Nanobody variants against an SMI1/KNR4 family protein

How does a binder cover exposed aromatic rings while accommodating the acidic side chains and backbone polar groups right beside them? That was the problem posed by this site, a patch made mostly of strands and loops on an SMI1/KNR4 family protein from Caudoviricetes. All the structures and binding outcomes here were computed, and none was measured.

The target sequence was: MTEEQFKEVSELIPNVYHELFECKEDIASRFEIPLSELEGLEILYAFYEYEDYSGSATVFYYDPKYQSYFEVRGGHCSCYGLEGQWEPEEIGFHTTFIEYIKRVNYKY

The starting nanobody was: QWQLVESGGGLVQAGGSLRLSCTASGFTLSKFFNGWYRQTAGNEREWVAFINIYDDTNYADSVEGRFTISRDNAKNTVYLQMNSLKPEDTAVYYCAAFDLRYPGSDDPDYWGQGTPVTVSS

Here is the predicted structure of the unmutated complex.
Amino acid sequence: MTEEQFKEVSELIPNVYHELFECKEDIASRFEIPLSELEGLEILYAFYEYEDYSGSATVFYYDPKYQSYFEVRGGHCSCYGLEGQWEPEEIGFHTTFIEYIKRVNYKY
Amino acid sequence: QWQLVESGGGLVQAGGSLRLSCTASGFTLSKFFNGWYRQTAGNEREWVAFINIYDDTNYADSVEGRFTISRDNAKNTVYLQMNSLKPEDTAVYYCAAFDLRYPGSDDPDYWGQGTPVTVSS
Repeated sequence: MTEEQFKEVSELIPNVYHELFECKEDIASRFEIPLSELEGLEILYAFYEYEDYSGSATVFYYDPKYQSYFEVRGGHCSCYGLEGQWEPEEIGFHTTFIEYIKRVNYKY
Repeated sequence: QWQLVESGGGLVQAGGSLRLSCTASGFTLSKFFNGWYRQTAGNEREWVAFINIYDDTNYADSVEGRFTISRDNAKNTVYLQMNSLKPEDTAVYYCAAFDLRYPGSDDPDYWGQGTPVTVSS
């Protein structure tokens, strides 16, 4: 990301880690993936809550290799966690990402 | 048995135009993140342009406004239209396709063999 792009994202998403995610290592642990899979990725938003016997997670990140933004969503009941649900989907390039996060009702 | 084949390279005078083509066989190109790269002797490959699965595009600063990446799904082909060519654009151009289901790893890169472009002054 350029400095201008980083500033624009930071104004819309001032806090990266939310609820049960406190750092990048928590993401890897909860999804049961090697931490190396997150190496070089810029985590922009990470939310995980467990409420009423169900879990819900959302992660947005930037991959500088592709200069593109990605989303991972996970959900589970009390019987399971987030394991096996690390399946990133491309959101798009910077302008598309900004428009996407302005429209979606994500939890801060 | 997959294959990417580039074509359209050659010798052109500065200010001229070329259109590069990259045709895939053995897989559906539009399901992949596609790009063009270029390489000069003694240097690493340089990113030129990307087109994602939604047909959005992104360009290196050095080519923005002069080059256009596009895709024809019926022909399973991605193109690079290169206009206002400069001697600095002289390179071997490579087409690539990436499966982004596992970003952040060294994902399997599907590369063509390259097509040389020479821009004379």

Numbering ran sequentially along each chain, without an antibody scheme. At the start, the nanobody's Phe33 in CDR1 and Phe50 in CDR2 met the target's Tyr66 and Phe93, while Phe98 and Leu100 in CDR3 also leaned on that tyrosine. Each variant was made from the best design so far, the incumbent, and compared with it.

1. Upon Thr57Val and Asn58Gly, both in CDR2, the complex was predicted to form far less readily. Asn58 had rested against the target's Phe93, which Thr57 only grazed. The variant could not be placed reliably, so we can only infer that glycine removed a useful contact or loosened the loop. The starting design remained the incumbent.

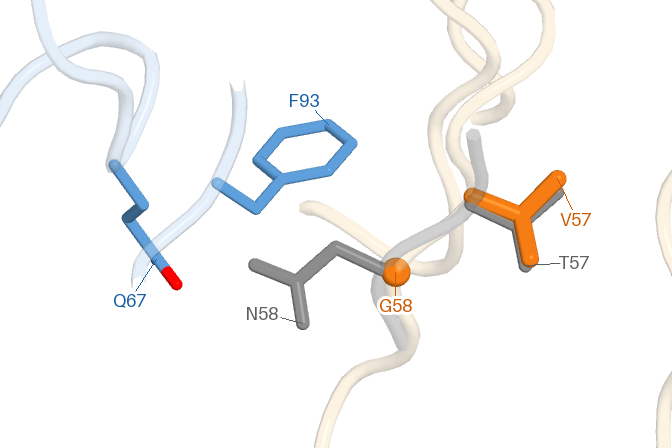
Asn58Gly and Thr57Val are overlaid on the earlier pose, with old side chains gray, new ones orange, and target Gln67 and Phe93 blue. The close-ups each come from a single predicted structure, whose polar contacts are dashed; the text goes by what most predictions agree on, which may be fewer bonds.

2. Next came Tyr54Arg in CDR2 and Pro103Ile in CDR3, a pair expected, if tested, to come out far ahead of the incumbent. Tyr54 had hydrogen-bonded to the backbone of target Glu90, whereas arginine formed a salt bridge with that glutamate and a hydrogen bond to the neighbouring Ile91 backbone. Position 103 exchanged target Tyr61 and Pro88 for Phe70, and the binder's Leu100 replaced Phe33 against Glu90. Charge pairing plausibly helped, though the mutations were not separated here. Both were carried forward.

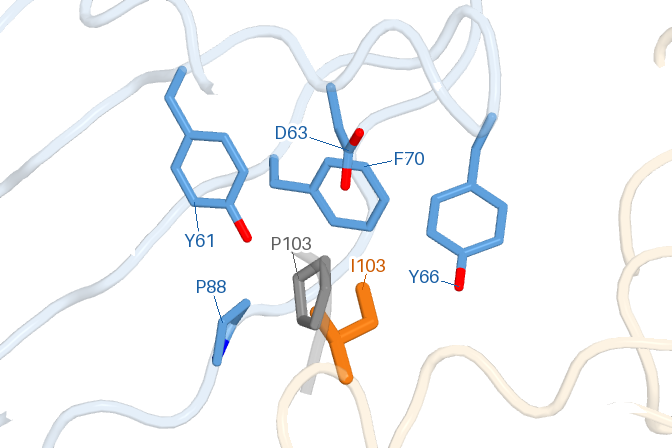
Pro103Ile is shown with target Tyr61, Phe70 and Pro88.

3. With Phe50Ile and Phe98Ile, modelled binding dropped steeply. Phe50 had spanned the target's Tyr66, Gln67 and Phe93, but isoleucine no longer reached Tyr66. Position 98 kept its own contact with that tyrosine. Short, branched side chains probably covered these aromatics less well than flat rings, and neither mutation was kept.

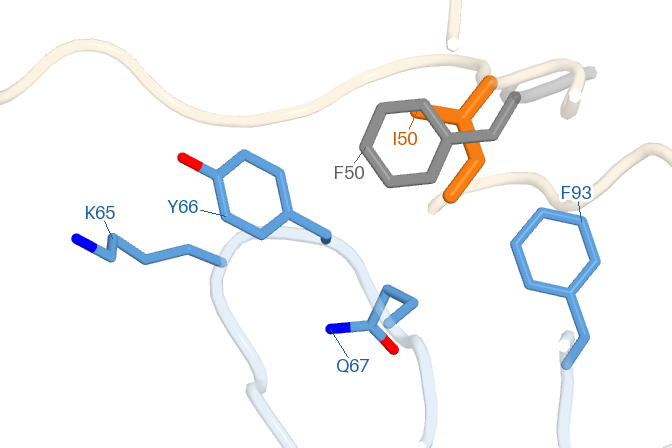
Phe50Ile appears beside target Tyr66, Gln67 and Phe93.

4. After Asn52Ser and Asp56Tyr in CDR2, the computed complex formed much less readily. Both original residues had lain against target Phe93. No dependable structure emerged, but shrinking one neighbour of that ring while enlarging another may have spoiled the fit. The incumbent stood.

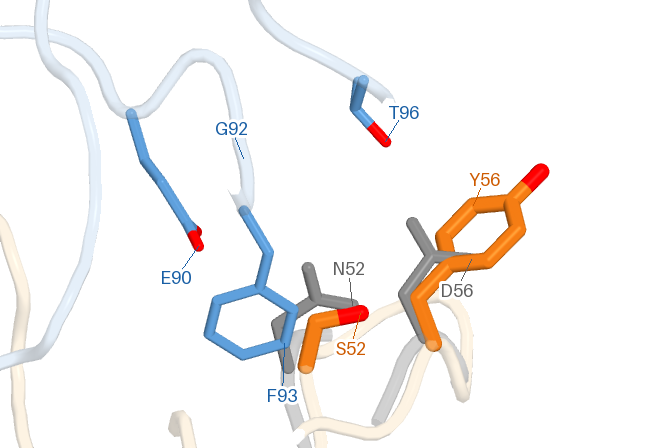
Asp56Tyr and Asn52Ser are superimposed on the earlier pose near target Glu90, Phe93 and Thr96.

5. Phe33Leu in CDR1 with Gly104Tyr in CDR3 was predicted to finish ahead of the incumbent in a test. Leucine preserved the contacts with target Tyr66 and Phe93. Where glycine had scarcely reached target Glu37, tyrosine lay against both Glu37 and Trp86, and the binder's Asp56 regained a starting hydrogen bond to target Thr96. The added aromatic surface may have helped, as may a better fit at 33. Both mutations joined the incumbent.

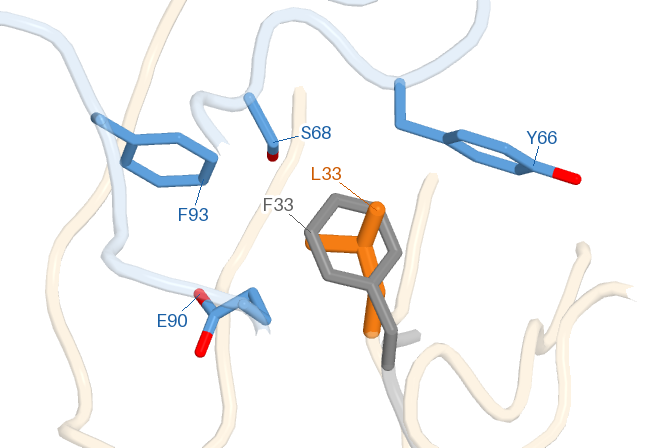
Phe33Leu is drawn among target Tyr66, Glu90 and Phe93.

6. Asn52Met and Leu100Tyr were tried, and binding fell sharply in the model. Methionine extended beyond target Phe93 to Ser68, Phe70, Glu90 and Gly92. Tyrosine kept leucine's partners, adding target Glu89 and a hydrogen bond to the Glu90 backbone, and binder residues 53 and 54 gained hydrogen bonds to Glu90 too. Yet Leu33, Phe50 and Ile103 lost target Phe93, Gln67 and Phe70, respectively. The extra bulk seemed to displace existing packing, and the pair was dropped.

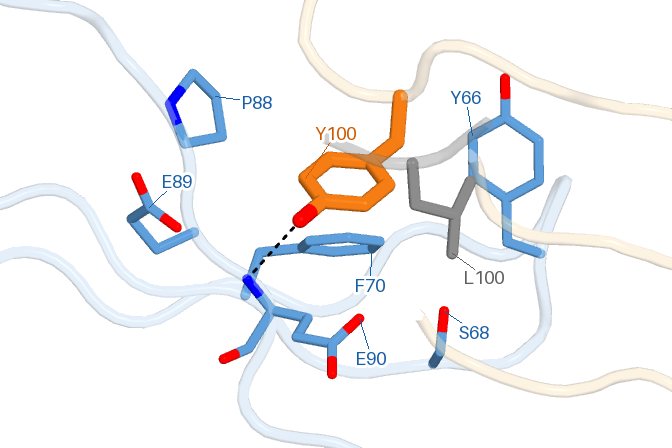
Leu100Tyr is shown with target Tyr66, Phe70, Glu89 and Glu90.

7. Upon Leu33Tyr and Asn58Ser, the complex was expected to form far less readily. Leu33 had touched target Tyr66 and Phe93, and Asn58 the latter. The new arrangement was uncertain, though a hydroxyl among those rings or a shorter side chain at 58 could have been costly. Neither was retained.

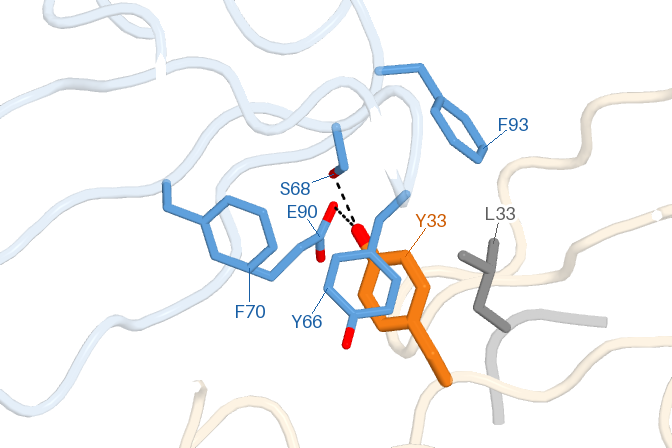
Leu33Tyr appears with target Tyr66, Phe70, Glu90 and Phe93.

8. Had Phe50Val and Arg54Trp been tested, the prediction was a finish far behind the incumbent. Valine held target Phe93 but let go of Tyr66 and Gln67. Tryptophan lay against target Glu90 and Ile91 without arginine's salt bridge or hydrogen bond, and a neutral ring was probably a poor substitute beside a carboxylate. The incumbent stayed.

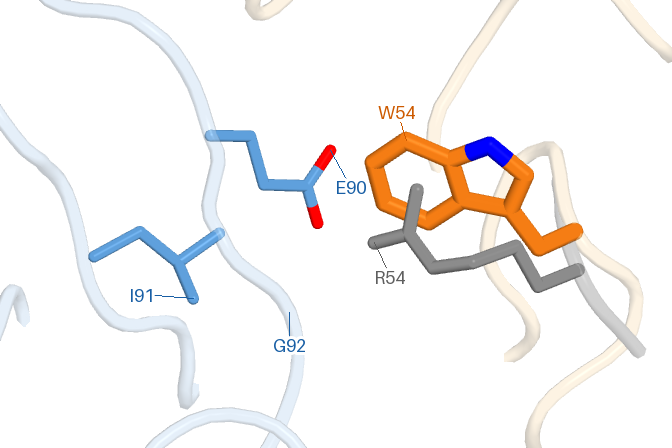
Arg54Trp is drawn beside target Glu90, Ile91 and Gly92.

9. Leu33Tyr was tried again, now with Tyr104Ser, and predicted binding plunged. The variant had no trustworthy placement. Serine presumably could not cover target Glu37 and Trp86 as tyrosine had, while the recurrence of Tyr33 cast suspicion on it without isolating it. Both were set aside.

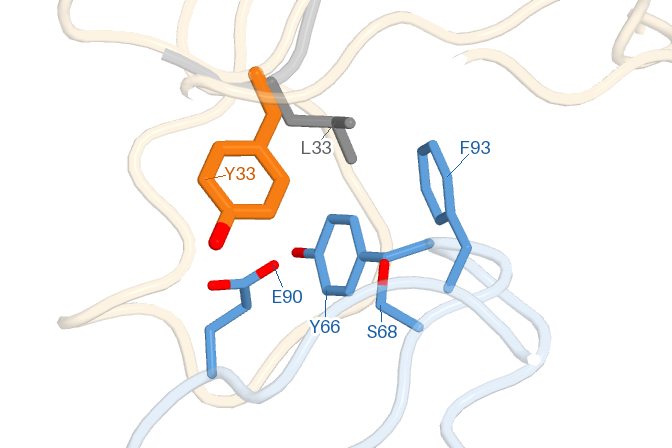
Leu33Tyr is overlaid on the earlier pose near target Tyr66, Glu90 and Phe93.

10. With Phe50Asp and Leu100Trp, the modelled complex formed much less readily, and its geometry was unresolved. Aspartate would have brought a charge to where Phe50 met target Tyr66 and Phe93. Tryptophan may have overfilled leucine's place against target Tyr66, Phe70 and Glu90. Neither went forward.

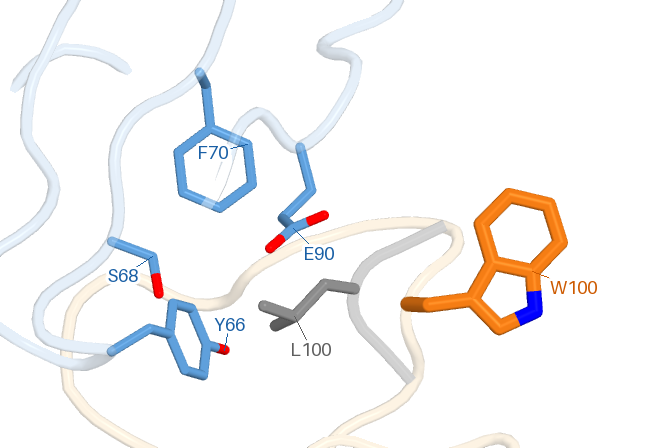
Leu100Trp is laid onto the earlier pose beside target Tyr66, Phe70 and Glu90.

11. Phe50Thr with Tyr104Asn was expected to trail the incumbent by a wide margin if tested. Two rings became small polar groups, probably thinning the cover over target Tyr66 and Phe93 in one place and Trp86 in another, although no reliable structure showed this. The incumbent held.

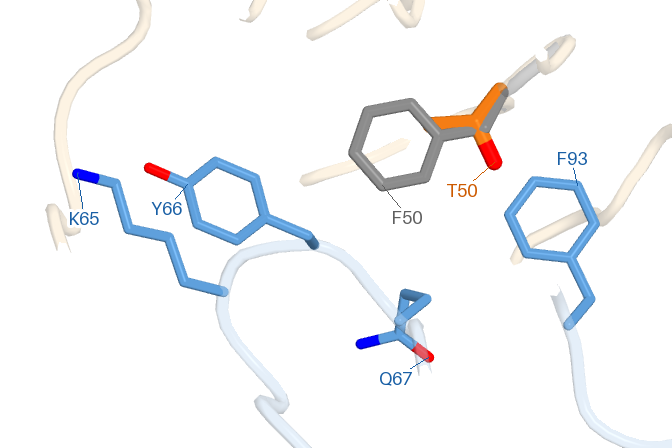
Phe50Thr is superimposed on the earlier pose with target Tyr66, Gln67 and Phe93.

12. When Phe50Met and Asn52Tyr were tried, computed binding dropped heavily. Both positions had bordered target Phe93, and their new contacts could not be established. Methionine, though hydrophobic, lacks a rigid face, and tyrosine may have crowded position 52. This pair was also discarded.

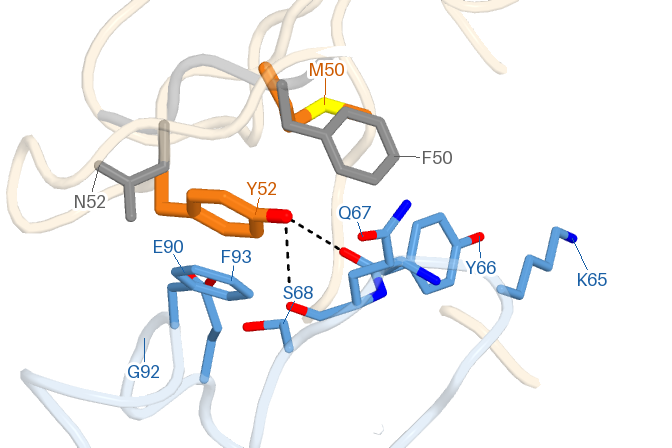
Asn52Tyr and Phe50Met appear with target Tyr66, Gln67, Glu90 and Phe93.

13. Upon Ile103Pro alone, which restored the starting residue, the complex was predicted to form more readily. Isoleucine had touched target Phe70, while proline made no lasting contact. However, the binder's Tyr102 and Arg54 gained hydrogen bonds to the backbones of target Trp86 and Glu90, respectively, and Asn58 gained one to target Gln67. Proline's stiffness may have shaped CDR3 so that other residues sat better. It was kept, and the result suggested that Arg54 had driven the gain in variant 2.

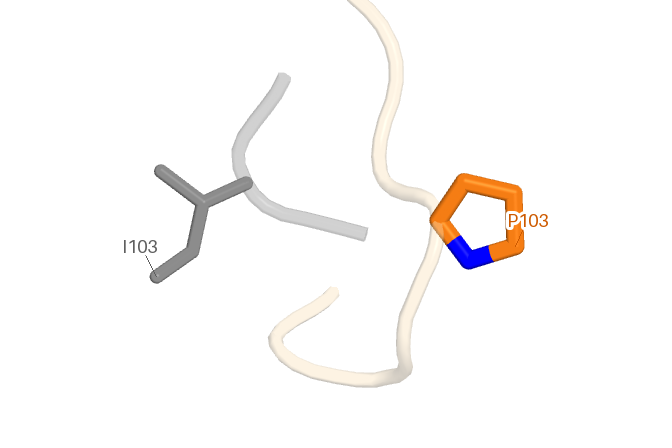
Ile103Pro is shown with the old binder laid onto the new pose and no target residue near enough to draw.

14. In a test, Phe50Tyr with Asn58Phe was expected to land far behind the new incumbent. Phenylalanine could not supply Asn58's hydrogen bond to target Gln67, and a hydroxyl at 50 may have fitted poorly beside target Tyr66 and Phe93. With the binding geometry in doubt, these remained conjectures. Neither mutation was adopted.

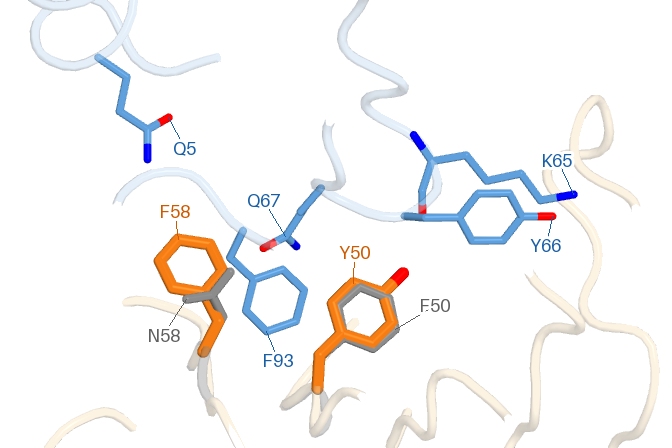
Phe50Tyr and Asn58Phe are overlaid on the earlier pose near target Tyr66, Gln67 and Phe93.

15. Leu33Ala and Leu100Phe were tried, and binding declined steeply, according to the model. Both leucines had pressed against target Tyr66. Alanine might have left a gap and phenylalanine might have needed too much room, but there was no credible placement to inspect. The leucines stayed.

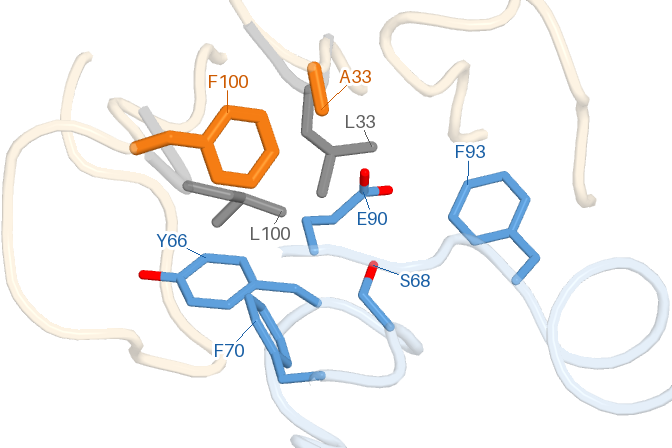
Leu100Phe and Leu33Ala are laid onto the earlier pose among target Tyr66, Phe70 and Phe93.

16. After Phe98Met and Tyr102Met in CDR3, the computed complex formed far less readily. Met98 still met target Tyr66. Tyr102 had lain along target Trp86, Glu87 and Pro88 and hydrogen-bonded to the Trp86 backbone, and methionine sustained none of this. The hydrogen bonds that Arg54 and Asn58 had gained in variant 13 also vanished, suggesting a disturbance beyond CDR3. The incumbent remained.

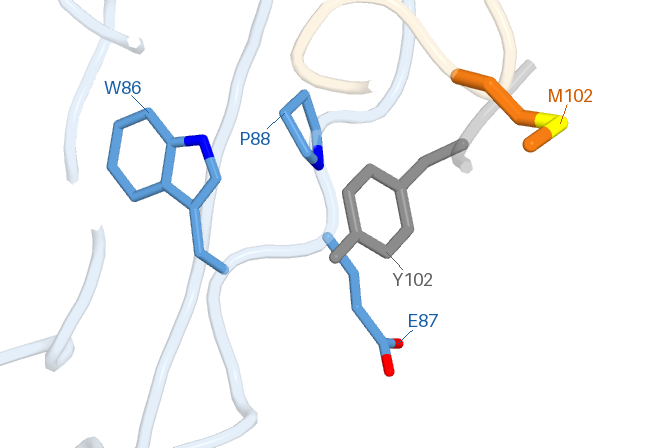
Tyr102Met is drawn with target Trp86, Glu87 and Pro88.

17. Arg54Asn with Tyr102Arg was predicted to come out behind the incumbent, though less severely. Asparagine gave up the salt bridge and backbone hydrogen bonds, merely brushing target Ile91, while Arg102 only skimmed target Pro88. The binder's Ile53 picked up a contact with target Glu90, apparently too little to compensate. Moving the positive charge did not reproduce its interactions, and the pair was dropped.

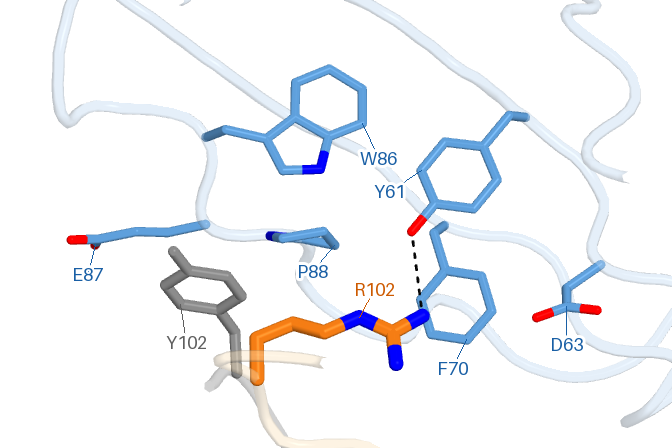
Tyr102Arg appears with target Phe70, Trp86, Glu87 and Pro88.

18. With Phe50Ile and Tyr102Asn, modelled binding fell a long way, and no arrangement was convincing. Isoleucine had already failed to reach target Tyr66 in variant 3, and asparagine was probably too small to cover target Trp86 through Pro88. Both rings were retained.

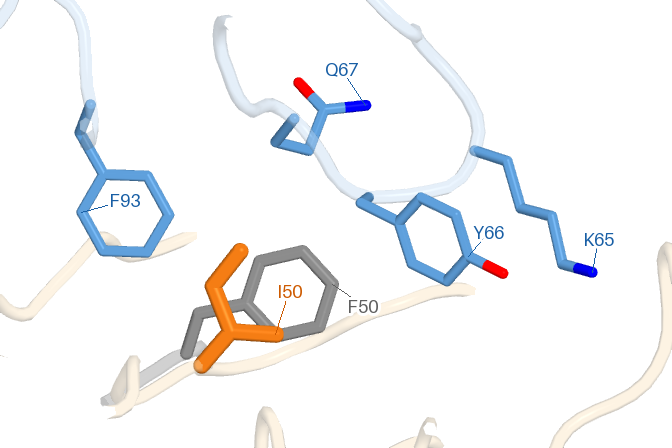
Phe50Ile is shown near target Lys65, Tyr66, Gln67 and Phe93.

19. Upon Asp56Tyr and Asn58Gln, the complex was expected to form much less readily. Asp56 and Asn58 had both touched target Phe93 while hydrogen-bonding to target Thr96 and Gln67, respectively. Longer side chains may have upset that spacing, although the variant's contacts were undetermined. The incumbent was unchanged.

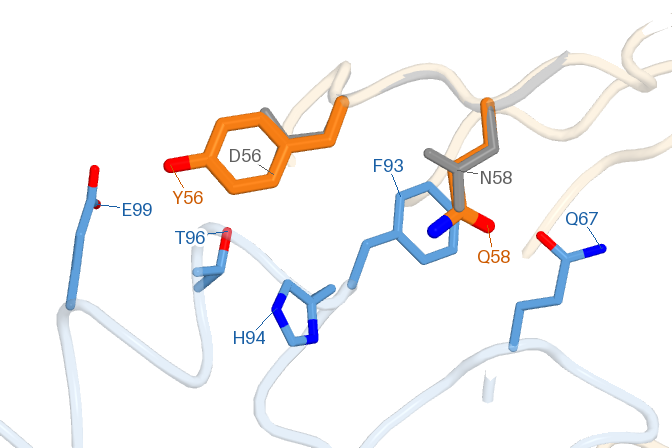
Asp56Tyr and Asn58Gln are superimposed on the earlier pose beside target Gln67, Phe93 and Thr96.

The best design overall was variant 13, which differed from the start by Phe33Leu, Tyr54Arg and Gly104Tyr. It ranked far above the start in predicted binding, and its interface was modelled with confidence.

Its sequence was: QWQLVESGGGLVQAGGSLRLSCTASGFTLSKFLNGWYRQTAGNEREWVAFINIRDDTNYADSVEGRFTISRDNAKNTVYLQMNSLKPEDTAVYYCAAFDLRYPYSDDPDYWGQGTPVTVSS

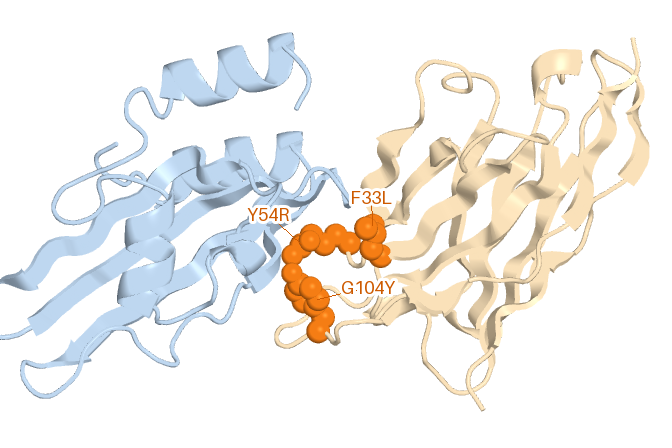
The whole final complex shows the target in pale blue, the binder in pale orange, and side chains that differ from the start as orange spheres.

So what did this target want? The predictions favored hydrophobic cover for its Tyr66, Phe70 and Phe93, shared among the binder's Leu33, Phe50, Phe98 and Leu100, with framework Trp47 against target Gln67. Around target Phe93 they favored short polar side chains, namely Asn52, Asp56 and Asn58. They also favored arginine at 54, paired with target Glu90, and tyrosine at 102, lying along target Trp86 through Pro88. Proline was preferred to isoleucine at 103, probably for loop shape. Tyr104 arrived in a favorable pair, but was not among the final design's main contacts.

The predictions argued against replacing Phe50, placing large rings at 100, adding bulk at 52 or 56, changing Asn58, or giving up Arg54 or Tyr102. Those warnings all came from paired mutations, so the blame on any one position remained an inference. On the whole, the predictions favored snug packing and well-placed polar partners over simply touching more of the target.